Designing a nanobody against a HlyU family transcriptional regulator

The target is a HlyU family transcriptional regulator from Reinekea sp., with this sequence: MFGWLTKMKTKTPKMPVYEWTEYKGYRICAAPTAEGSQYRVGGIIEKDGEILRSHTFIRADVMPSATEASAISLSKARLMVDQLGDRVFSE

The binder is a nanobody, numbered sequentially along its chain, and starts as: EVQLQASGGGLVQAGGSLRLSCAASGSTSKALAMAWYRQSPGKERELVAKSFPVVISYADSVKGRFTISNDAAKNTVDLQMNSLKPEDTAVYYCNAEYLLKDDGDGKLKSVWGQGTQVTVSS

A model of the two together, with the target as the first chain:
């Protein structure tokens, strides 16, 4: 048991977790899109208040690692919230 | 040119259920995201539920009562609405978002269906 578990922890990178994360009153989620053997950076930014507002973004970046694509997607989402705030929904 | 056809609306008593369906036609491209919105008279159109490849979101007001589901083979998105309330009365619209270019250079193209009326009586 412990041998295989230890081996899995050191050999298998963590798969991307497509969970909603709170950021400065918004919720954001990485949602990389599979394109053949690569993953395109993209995600969703939402704010639920009187009505649910949602913005889907996609980027030109593609890469073989779903984990890396997810991390970049979250970084892009945080940057958009920092730069635009609610204007992200005005598009 | 993609066209979306929404169906399944109608009149139902509070506590009842309805299933809305949205079918896409006129394109072989698969939508990146599909969603249901609703609009009551005099109010903004609001997002009800969105299905993105590995992510689903719901408005808090419908969470636990409504379920969005995709059928990629039929190119449809459905909204199962349970425990309906009079405040759910609205015209319901389906929406699809398509990627204009592989490199992500362009914007997502948003396509809207004609609405289907849902009326929930007390």
């Amino acid at each position: 048991m412990f041998g295989w578990l230890t081996k899995m922890k050191t050999k298998t990178p963590k798969m991307p977790v497509y969970e909603w994360t709170e950021y400065k009153g918004y919720r954001i989620c990485a949602a990389p899109t599979a394109e053949g053997s690569q993953y395109r950076v993209g995600g969703i930014i939402e704010k639920d208040g009187e009505i649910l507002r949602s913005h889907t973004f996609i980027r030109a970046d593609v890469m073989p690692s779903a984990t890396e694509a997810s991390a970049i997607s979250l970084s892009k989402a945080r940057l958009m919230v920092d730069q635009l705030g609610d204007r992200v929904f005005s598009e | 040119e993609v066209q979306l056809q929404a169906s399944g609306g109608g009149l139902v008593q509070a506590g009842g259920s309805l299933r809305l369906s949205c079918a896409a036609s006129g394109s072989t491209s698969k939508a990146l995201a599909m969603a249901w919105y609703r609009q009551s008279p005099g109010k903004e159109r609001e997002l009800v539920a969105k299905s993105f490849p590995v992510v689903i979101s719901y408005a808090d007001s419908v969470k636990g009562r409504f379920t969005i589901s995709n059928d990629a083979a039929k190119n449809t998105v459905d909204l199962q609405m349970n425990s309906l309330k009079p405040e759910d009365t609205a015209v319901y619209y389906c929406n699809a978002e398509y990627l204009l270019k592989d490199d992500g250079d362009g914007k997502l193209k948003s396509v809207w269906g004609q609405g289907t009326q849902v009326t929930v009586s007390s």

All structures here are computer models of the target with its binder, and all binding outcomes are predictions drawn from them, not measurements.

The first variant changes P to N at position 53, in the binder's CDR2, where proline makes no steady contact with the target. The modelled interface improves. Asparagine hydrogen-bonds to the backbone of target A31 and P32 and to T33, while binder F52 gains contact with target G43. The likely benefit is a polar side chain that can pair with exposed groups along this strand, as proline cannot. N53 enters the running best.

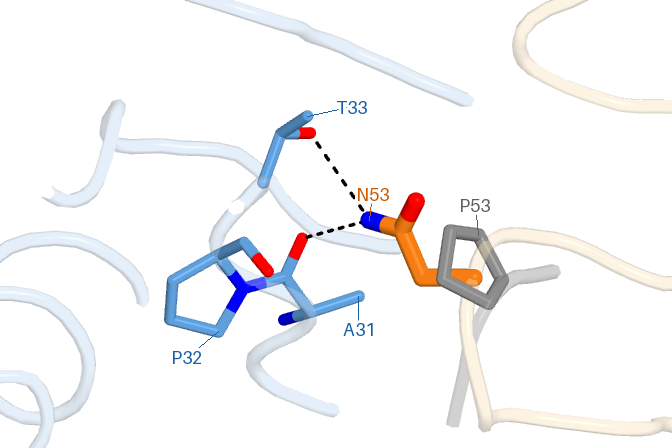
P to N at position 53 beside target A31, P32 and T33, with the old side chain gray, the new one orange and target residues blue. Here and below, any dashes link polar atoms that lie close in one sampled model; the description keeps to bonds found in a majority of the models.

The next substitution is K to Q at position 50 in CDR2, where lysine hydrogen-bonds to target S54 and T56. The variant ranks lower and is dropped. Glutamine keeps the bond to S54 but loses T56, and binder V55 loses contact with target A31. The shorter side chain may leave T56 less well engaged.

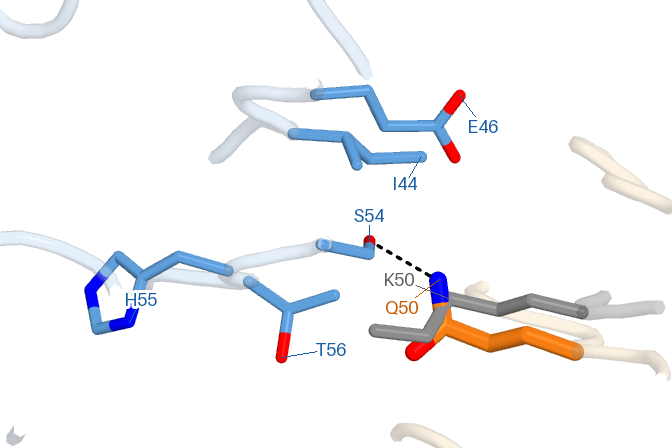
K to Q at position 50, near target S54, H55 and T56.

Another variant combines N to D at position 53 with L to T at position 108 in CDR3. The asparagine bonds to target A31, P32 and T33, and the leucine rests against target T56 and I58. The modelled interface deteriorates, so both old residues stay. Aspartate touches T33 without hydrogen bonding, and threonine only grazes I58. Either could be responsible: aspartate has no donor for backbone carbonyls, and threonine offers less hydrophobic surface.

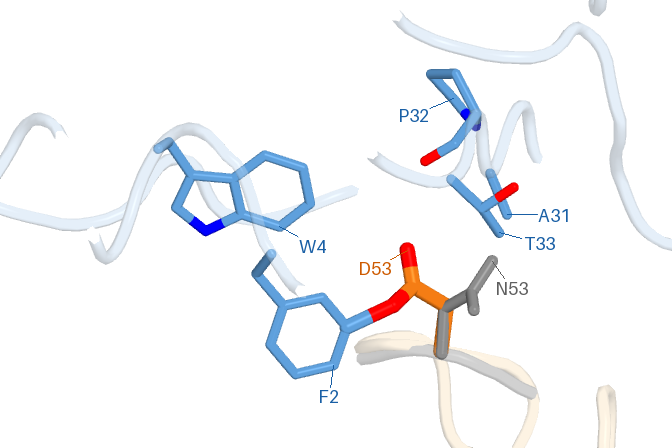
N to D at position 53, near target A31, P32 and T33.

F to H at position 52 alters a CDR2 ring that lies against target A31, G43, I44 and T56. This variant ranks worse and is set aside. Histidine reaches the same residues, although binder N53 loses its bonds to target A31 and T33. A smaller, more polar ring probably suits this largely nonpolar patch less well.

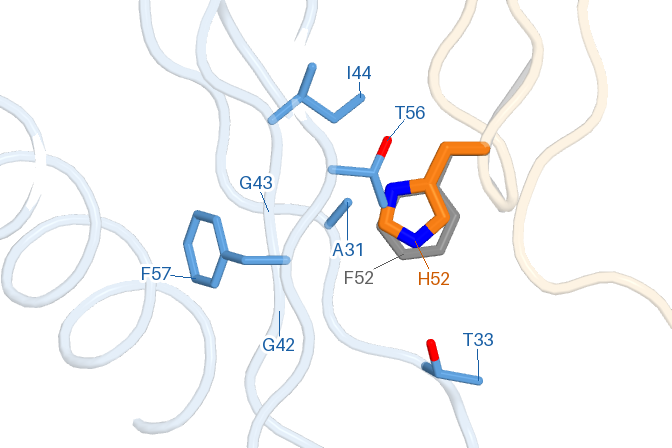
F to H at position 52, among target A31, G43, I44 and T56.

In CDR3, S to N at position 110 replaces a residue with no steady target contact. The ranking is essentially unchanged, and serine is retained. Asparagine makes no steady contact either, as expected for a position away from the interface.

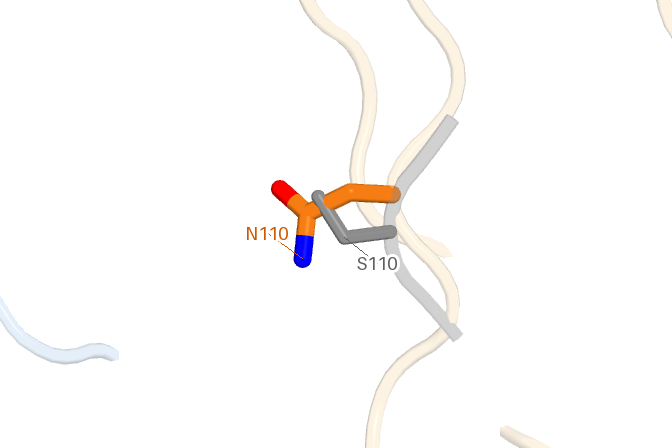
S to N at position 110, with no target residue close enough to draw.

F to Y at position 52 adds a hydroxyl to the ring covering target A31, G43, I44 and T56. The variant ranks about level, and the running best keeps phenylalanine. Tyrosine preserves those contacts. Binder N53 loses the same bonds as it does with histidine, which suggests that the ring itself, more than those bonds, explains the histidine result.

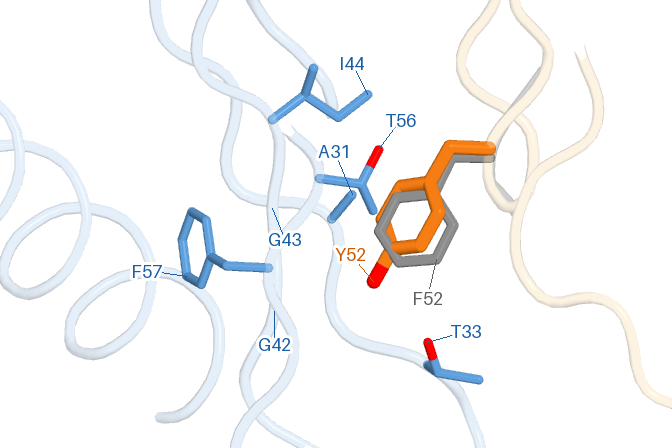
F to Y at position 52, among target A31, G43, I44 and T56.

The next variant pairs A to V at position 33 in CDR1 with N to S at position 53. The alanine only brushes target T56, while the asparagine bonds to target A31, P32 and T33. It ranks higher, and both substitutions are carried forward. Valine sits firmly against T56, serine touches A31 and keeps the backbone bond to P32, and binder F52 gains target G42. Closer packing may be the reason, though this comparison cannot separate the two changes.

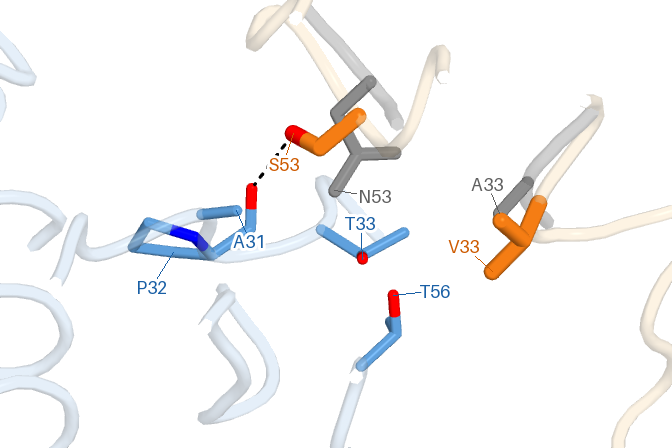
N to S at position 53 and A to V at position 33, with target A31, P32, T33 and T56.

K to H at position 50 comes together with F to S at position 52. The lysine bonds to target S54 and T56, and the phenylalanine spans target A31, G42, G43, I44 and T56. The variant ranks far worse and is discarded. The model cannot place it reliably, so there are no new contacts to interpret. Losing the central ring is a plausible cause, but histidine may contribute.

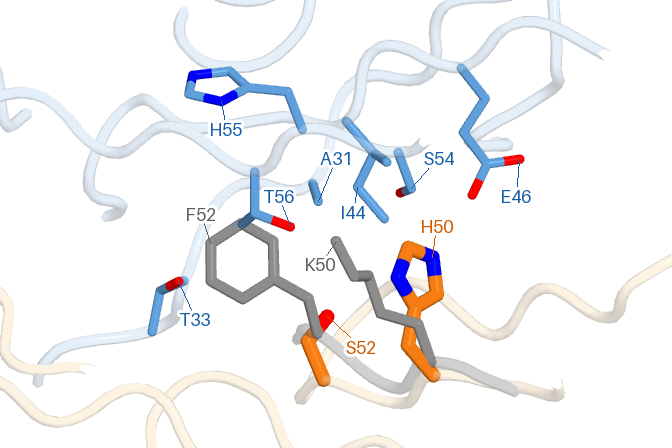
F to S at position 52 and K to H at position 50, laid onto the earlier design's pose near target A31, I44, S54 and T56.

Next come V to F at position 55 in CDR2 and G to Y at position 106 in CDR3. The valine nestles among target Y18, W20, C29, A31 and I44, whereas the glycine hardly reaches target I58. The modelled interface deteriorates sharply, and neither is kept. Tyrosine finds target R40, R59 and A60, but F55 loses W20 and binder S53 loses its hold on target A31 and P32. The ring at 55 may be too bulky, although its effect is not isolated.

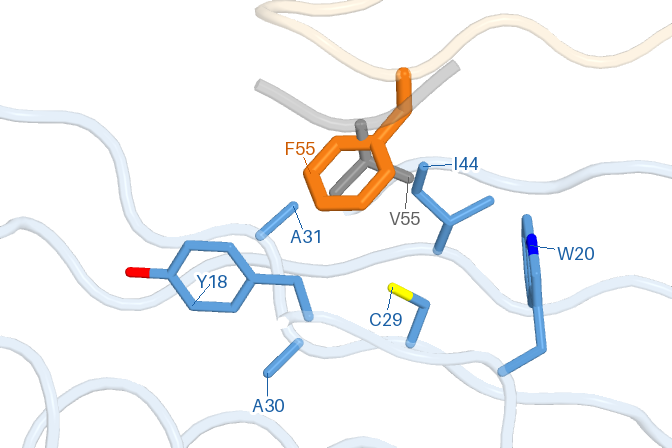
V to F at position 55, among target Y18, W20, C29, A31 and I44.

V to I at position 33, which contacts target T56, is combined with G to F at position 106, which lightly touches target I58. The ranking holds about steady, leaving the running best as it is. Isoleucine still meets T56, and phenylalanine lies against target R40, R59 and A60. However, binder F52 loses target G42 and binder L108 loses target T56, so gains and losses may cancel.

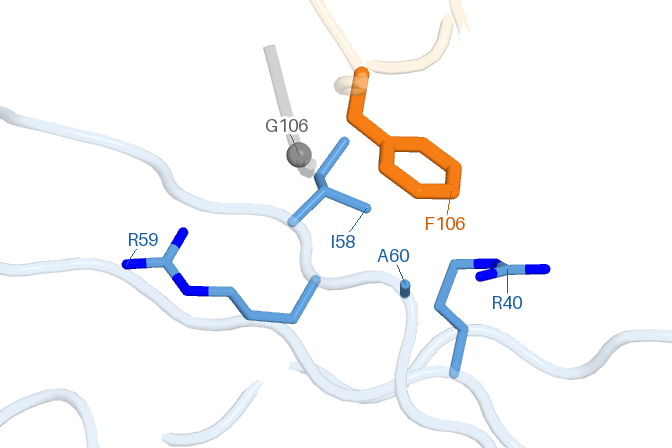
G to F at position 106, near target R40, I58, R59 and A60.

Another variant makes K to R at position 50 and S to E at position 53. The lysine bonds to target S54 and T56, and the serine touches target A31 and bonds to the P32 backbone. It ranks lower and is rejected. Arginine preserves lysine's bonds, while glutamate trades A31 and P32 for target Y18 and T33. Together with the aspartate variant, this hints that acids suit position 53 poorly, though neither is tested alone.

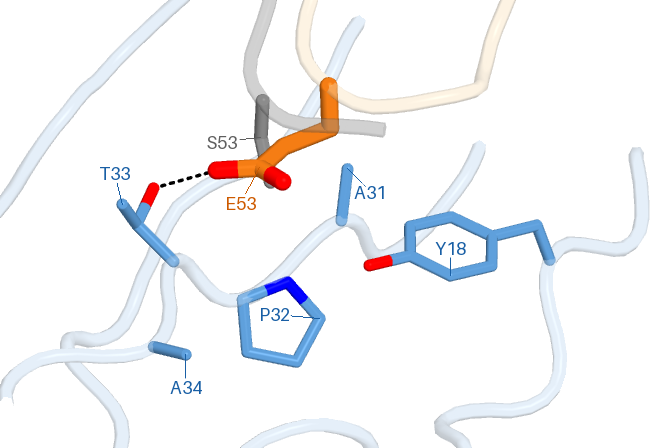
S to E at position 53, near target Y18, A31, P32 and T33.

S to N at position 53 restores the earlier residue in place of the serine contacting target A31 and P32. The ranking scarcely moves, and serine stays. Asparagine regains its bonds to target A31, P32 and T33. Since the two residues perform alike beside binder V33, the earlier paired gain probably comes mainly from that valine.

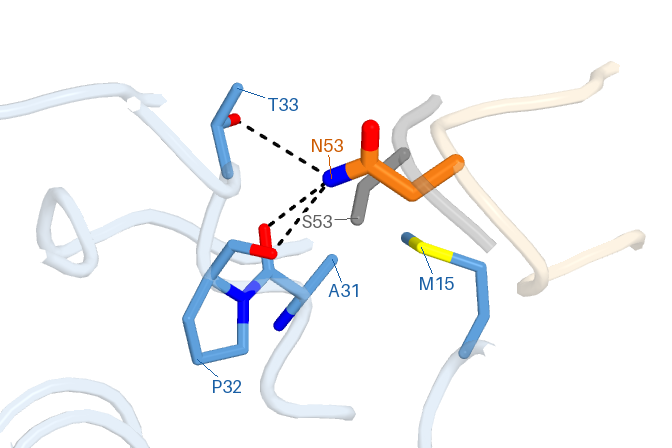
S to N at position 53, beside target A31, P32 and T33.

K to L at position 50 removes the amine bonded to target S54 and T56, while D to S at position 105 replaces a CDR3 residue that skims target I58 and R59. The variant ranks about the same and is not adopted. Leucine rests against T56, binder E97 regains a hydrogen bond to that threonine, and S105 makes no steady contact. Lysine's bonds thus appear replaceable, perhaps provided that target T56 stays engaged.

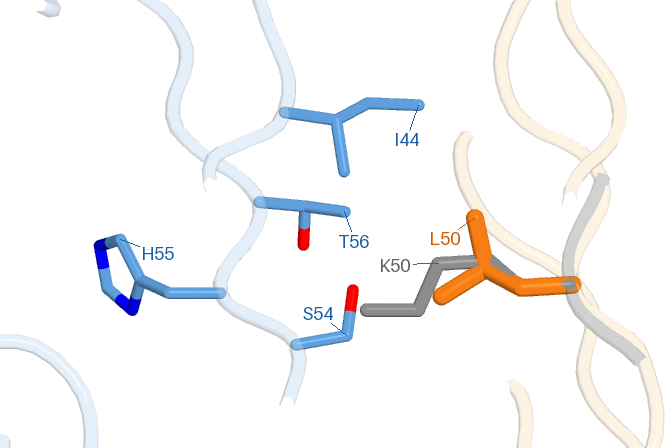
K to L at position 50, near target I44, S54 and T56.

F to N at position 52 is paired with G to L at position 104 in CDR3. The ring covers the patch around target A31 and I44, and the glycine forms a backbone hydrogen bond with target A60. The variant ranks far lower and is dropped. The binder shifts its pose, asparagine only grazes target M8, A31 and I44, and leucine keeps just a faint contact with A60. A small polar residue probably cannot anchor the patch, though leucine may share the blame.

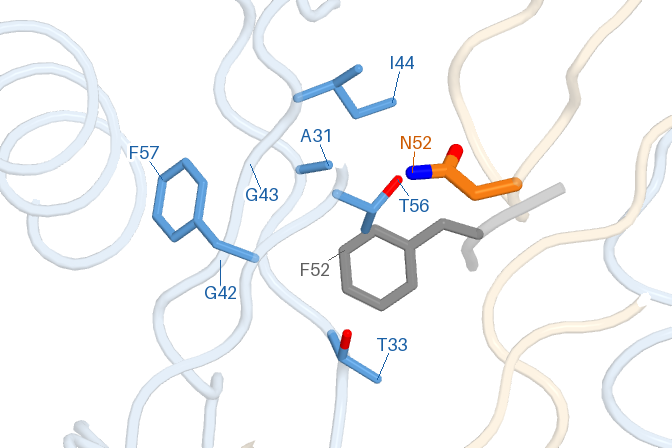
F to N at position 52, near target A31, G42, G43, I44 and T56.

G to P at position 104 alone changes the residue whose backbone bonds to target A60. There is no clear change in rank, and glycine remains. Proline loses the bond and only brushes A60. The bond therefore seems dispensable, pointing to position 52 as the likelier problem in the preceding variant.

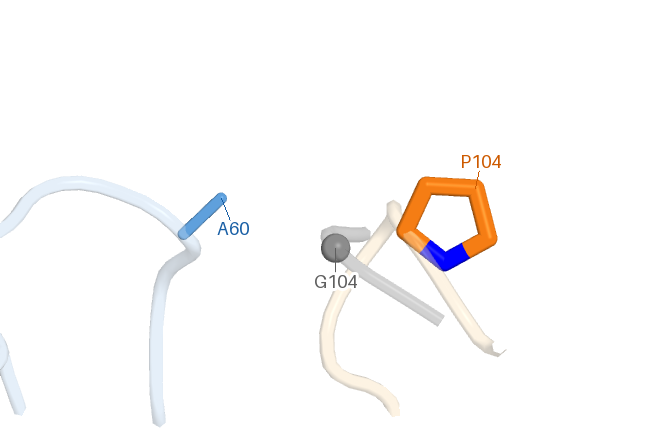
G to P at position 104, beside target A60.

The next variant joins F to Y at position 52 with S to I at position 57, also in CDR2. The phenylalanine covers the patch around target I44, while the serine touches target W20 and hydrogen-bonds to target E46. The modelled interface deteriorates greatly, and both are discarded. Tyrosine keeps most of the ring contacts, but isoleucine presses against target W20, I44 and E46 without the bond, and binder V55 loses target W20 and C29. Because tyrosine alone was tolerated earlier, isoleucine is the likelier cause, perhaps by crowding the site and covering an unpaired carboxylate.

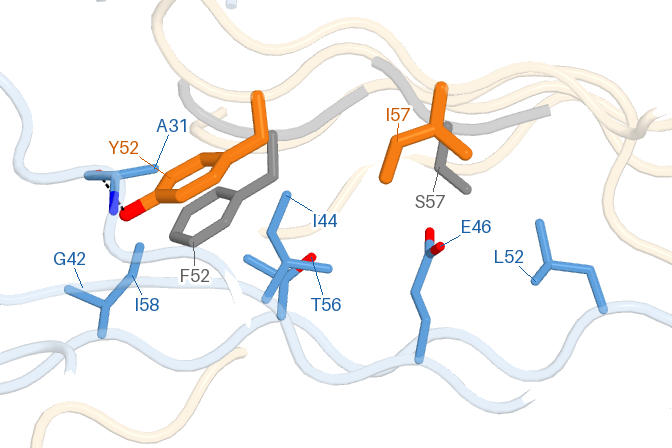
F to Y at position 52 and S to I at position 57, with target A31, I44, E46 and T56.

F to L at position 52 and S to W at position 57 again replace the ring over target I44 and the serine beside target W20 and E46. This variant ranks much worse and is not kept. No dependable binding arrangement emerges. Reduced coverage at 52 and excess bulk at 57 are both plausible explanations.

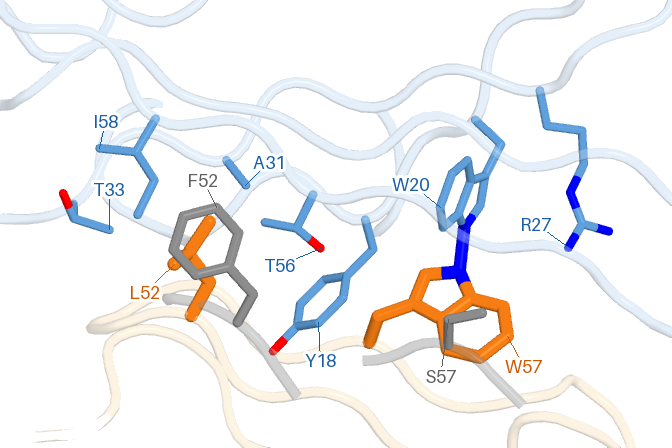
F to L at position 52 and S to W at position 57, with target W20, A31 and T56.

I to T at position 56 in CDR2 is combined with G to F at position 106. The isoleucine is only in marginal contact with target W20, as is the glycine with target I58. The modelled interface improves, and both are carried forward. The binder's new threonine remains peripheral, while phenylalanine lies against target R40, I58, R59 and A60. The ring plausibly helps by covering I58 and the arginines' hydrocarbon stems, but it brought no net gain alongside binder I33, so it cannot take sole credit.

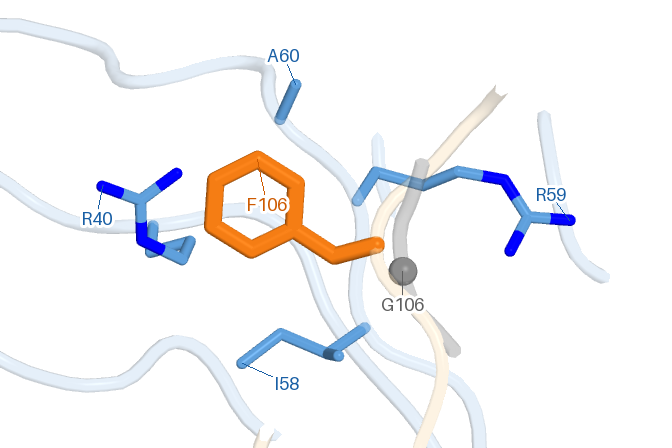
G to F at position 106, against target R40, I58, R59 and A60.

This variant is the best overall and ranks far higher than the start, with a confidently predicted interface. It carries A to V at position 33, P to S at position 53, I to T at position 56 and G to F at position 106: EVQLQASGGGLVQAGGSLRLSCAASGSTSKALVMAWYRQSPGKERELVAKSFSVVTSYADSVKGRFTISNDAAKNTVDLQMNSLKPEDTAVYYCNAEYLLKDDGDFKLKSVWGQGTQVTVSS

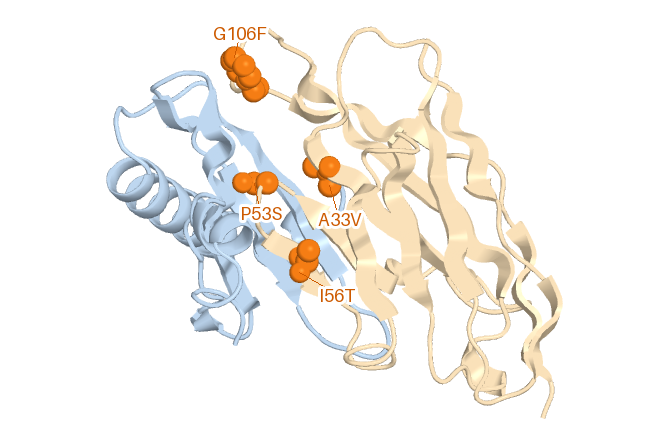
The final complex, with the target pale blue, the binder pale orange and side chains that differ from the start as orange spheres.

Against this target, the predictions favor an interface centred on CDR2. Binder position 52 wants a large aromatic ring, phenylalanine or possibly tyrosine, over target A31, G42, G43, I44 and T56. Beside it, the models prefer compact valine at 55 among target Y18, W20 and C29, and serine at 57 to pair with target E46. Position 53 suits a small neutral hydrogen-bond donor, serine or asparagine, facing the target P32 backbone.

Target T56 is well served by binder valine at 33, leucine at 108 and lysine at 50, where leucine may also do. Phenylalanine at 106, together with threonine at 56, is favored and extends the interface toward target R40, I58, R59 and A60.

The predictions argue against glutamine at binder position 50 and histidine at 52. With less certainty, because these substitutions come in pairs, they also disfavor non-aromatic residues at 52, acids at 53 and bulkier side chains at 55 or 57.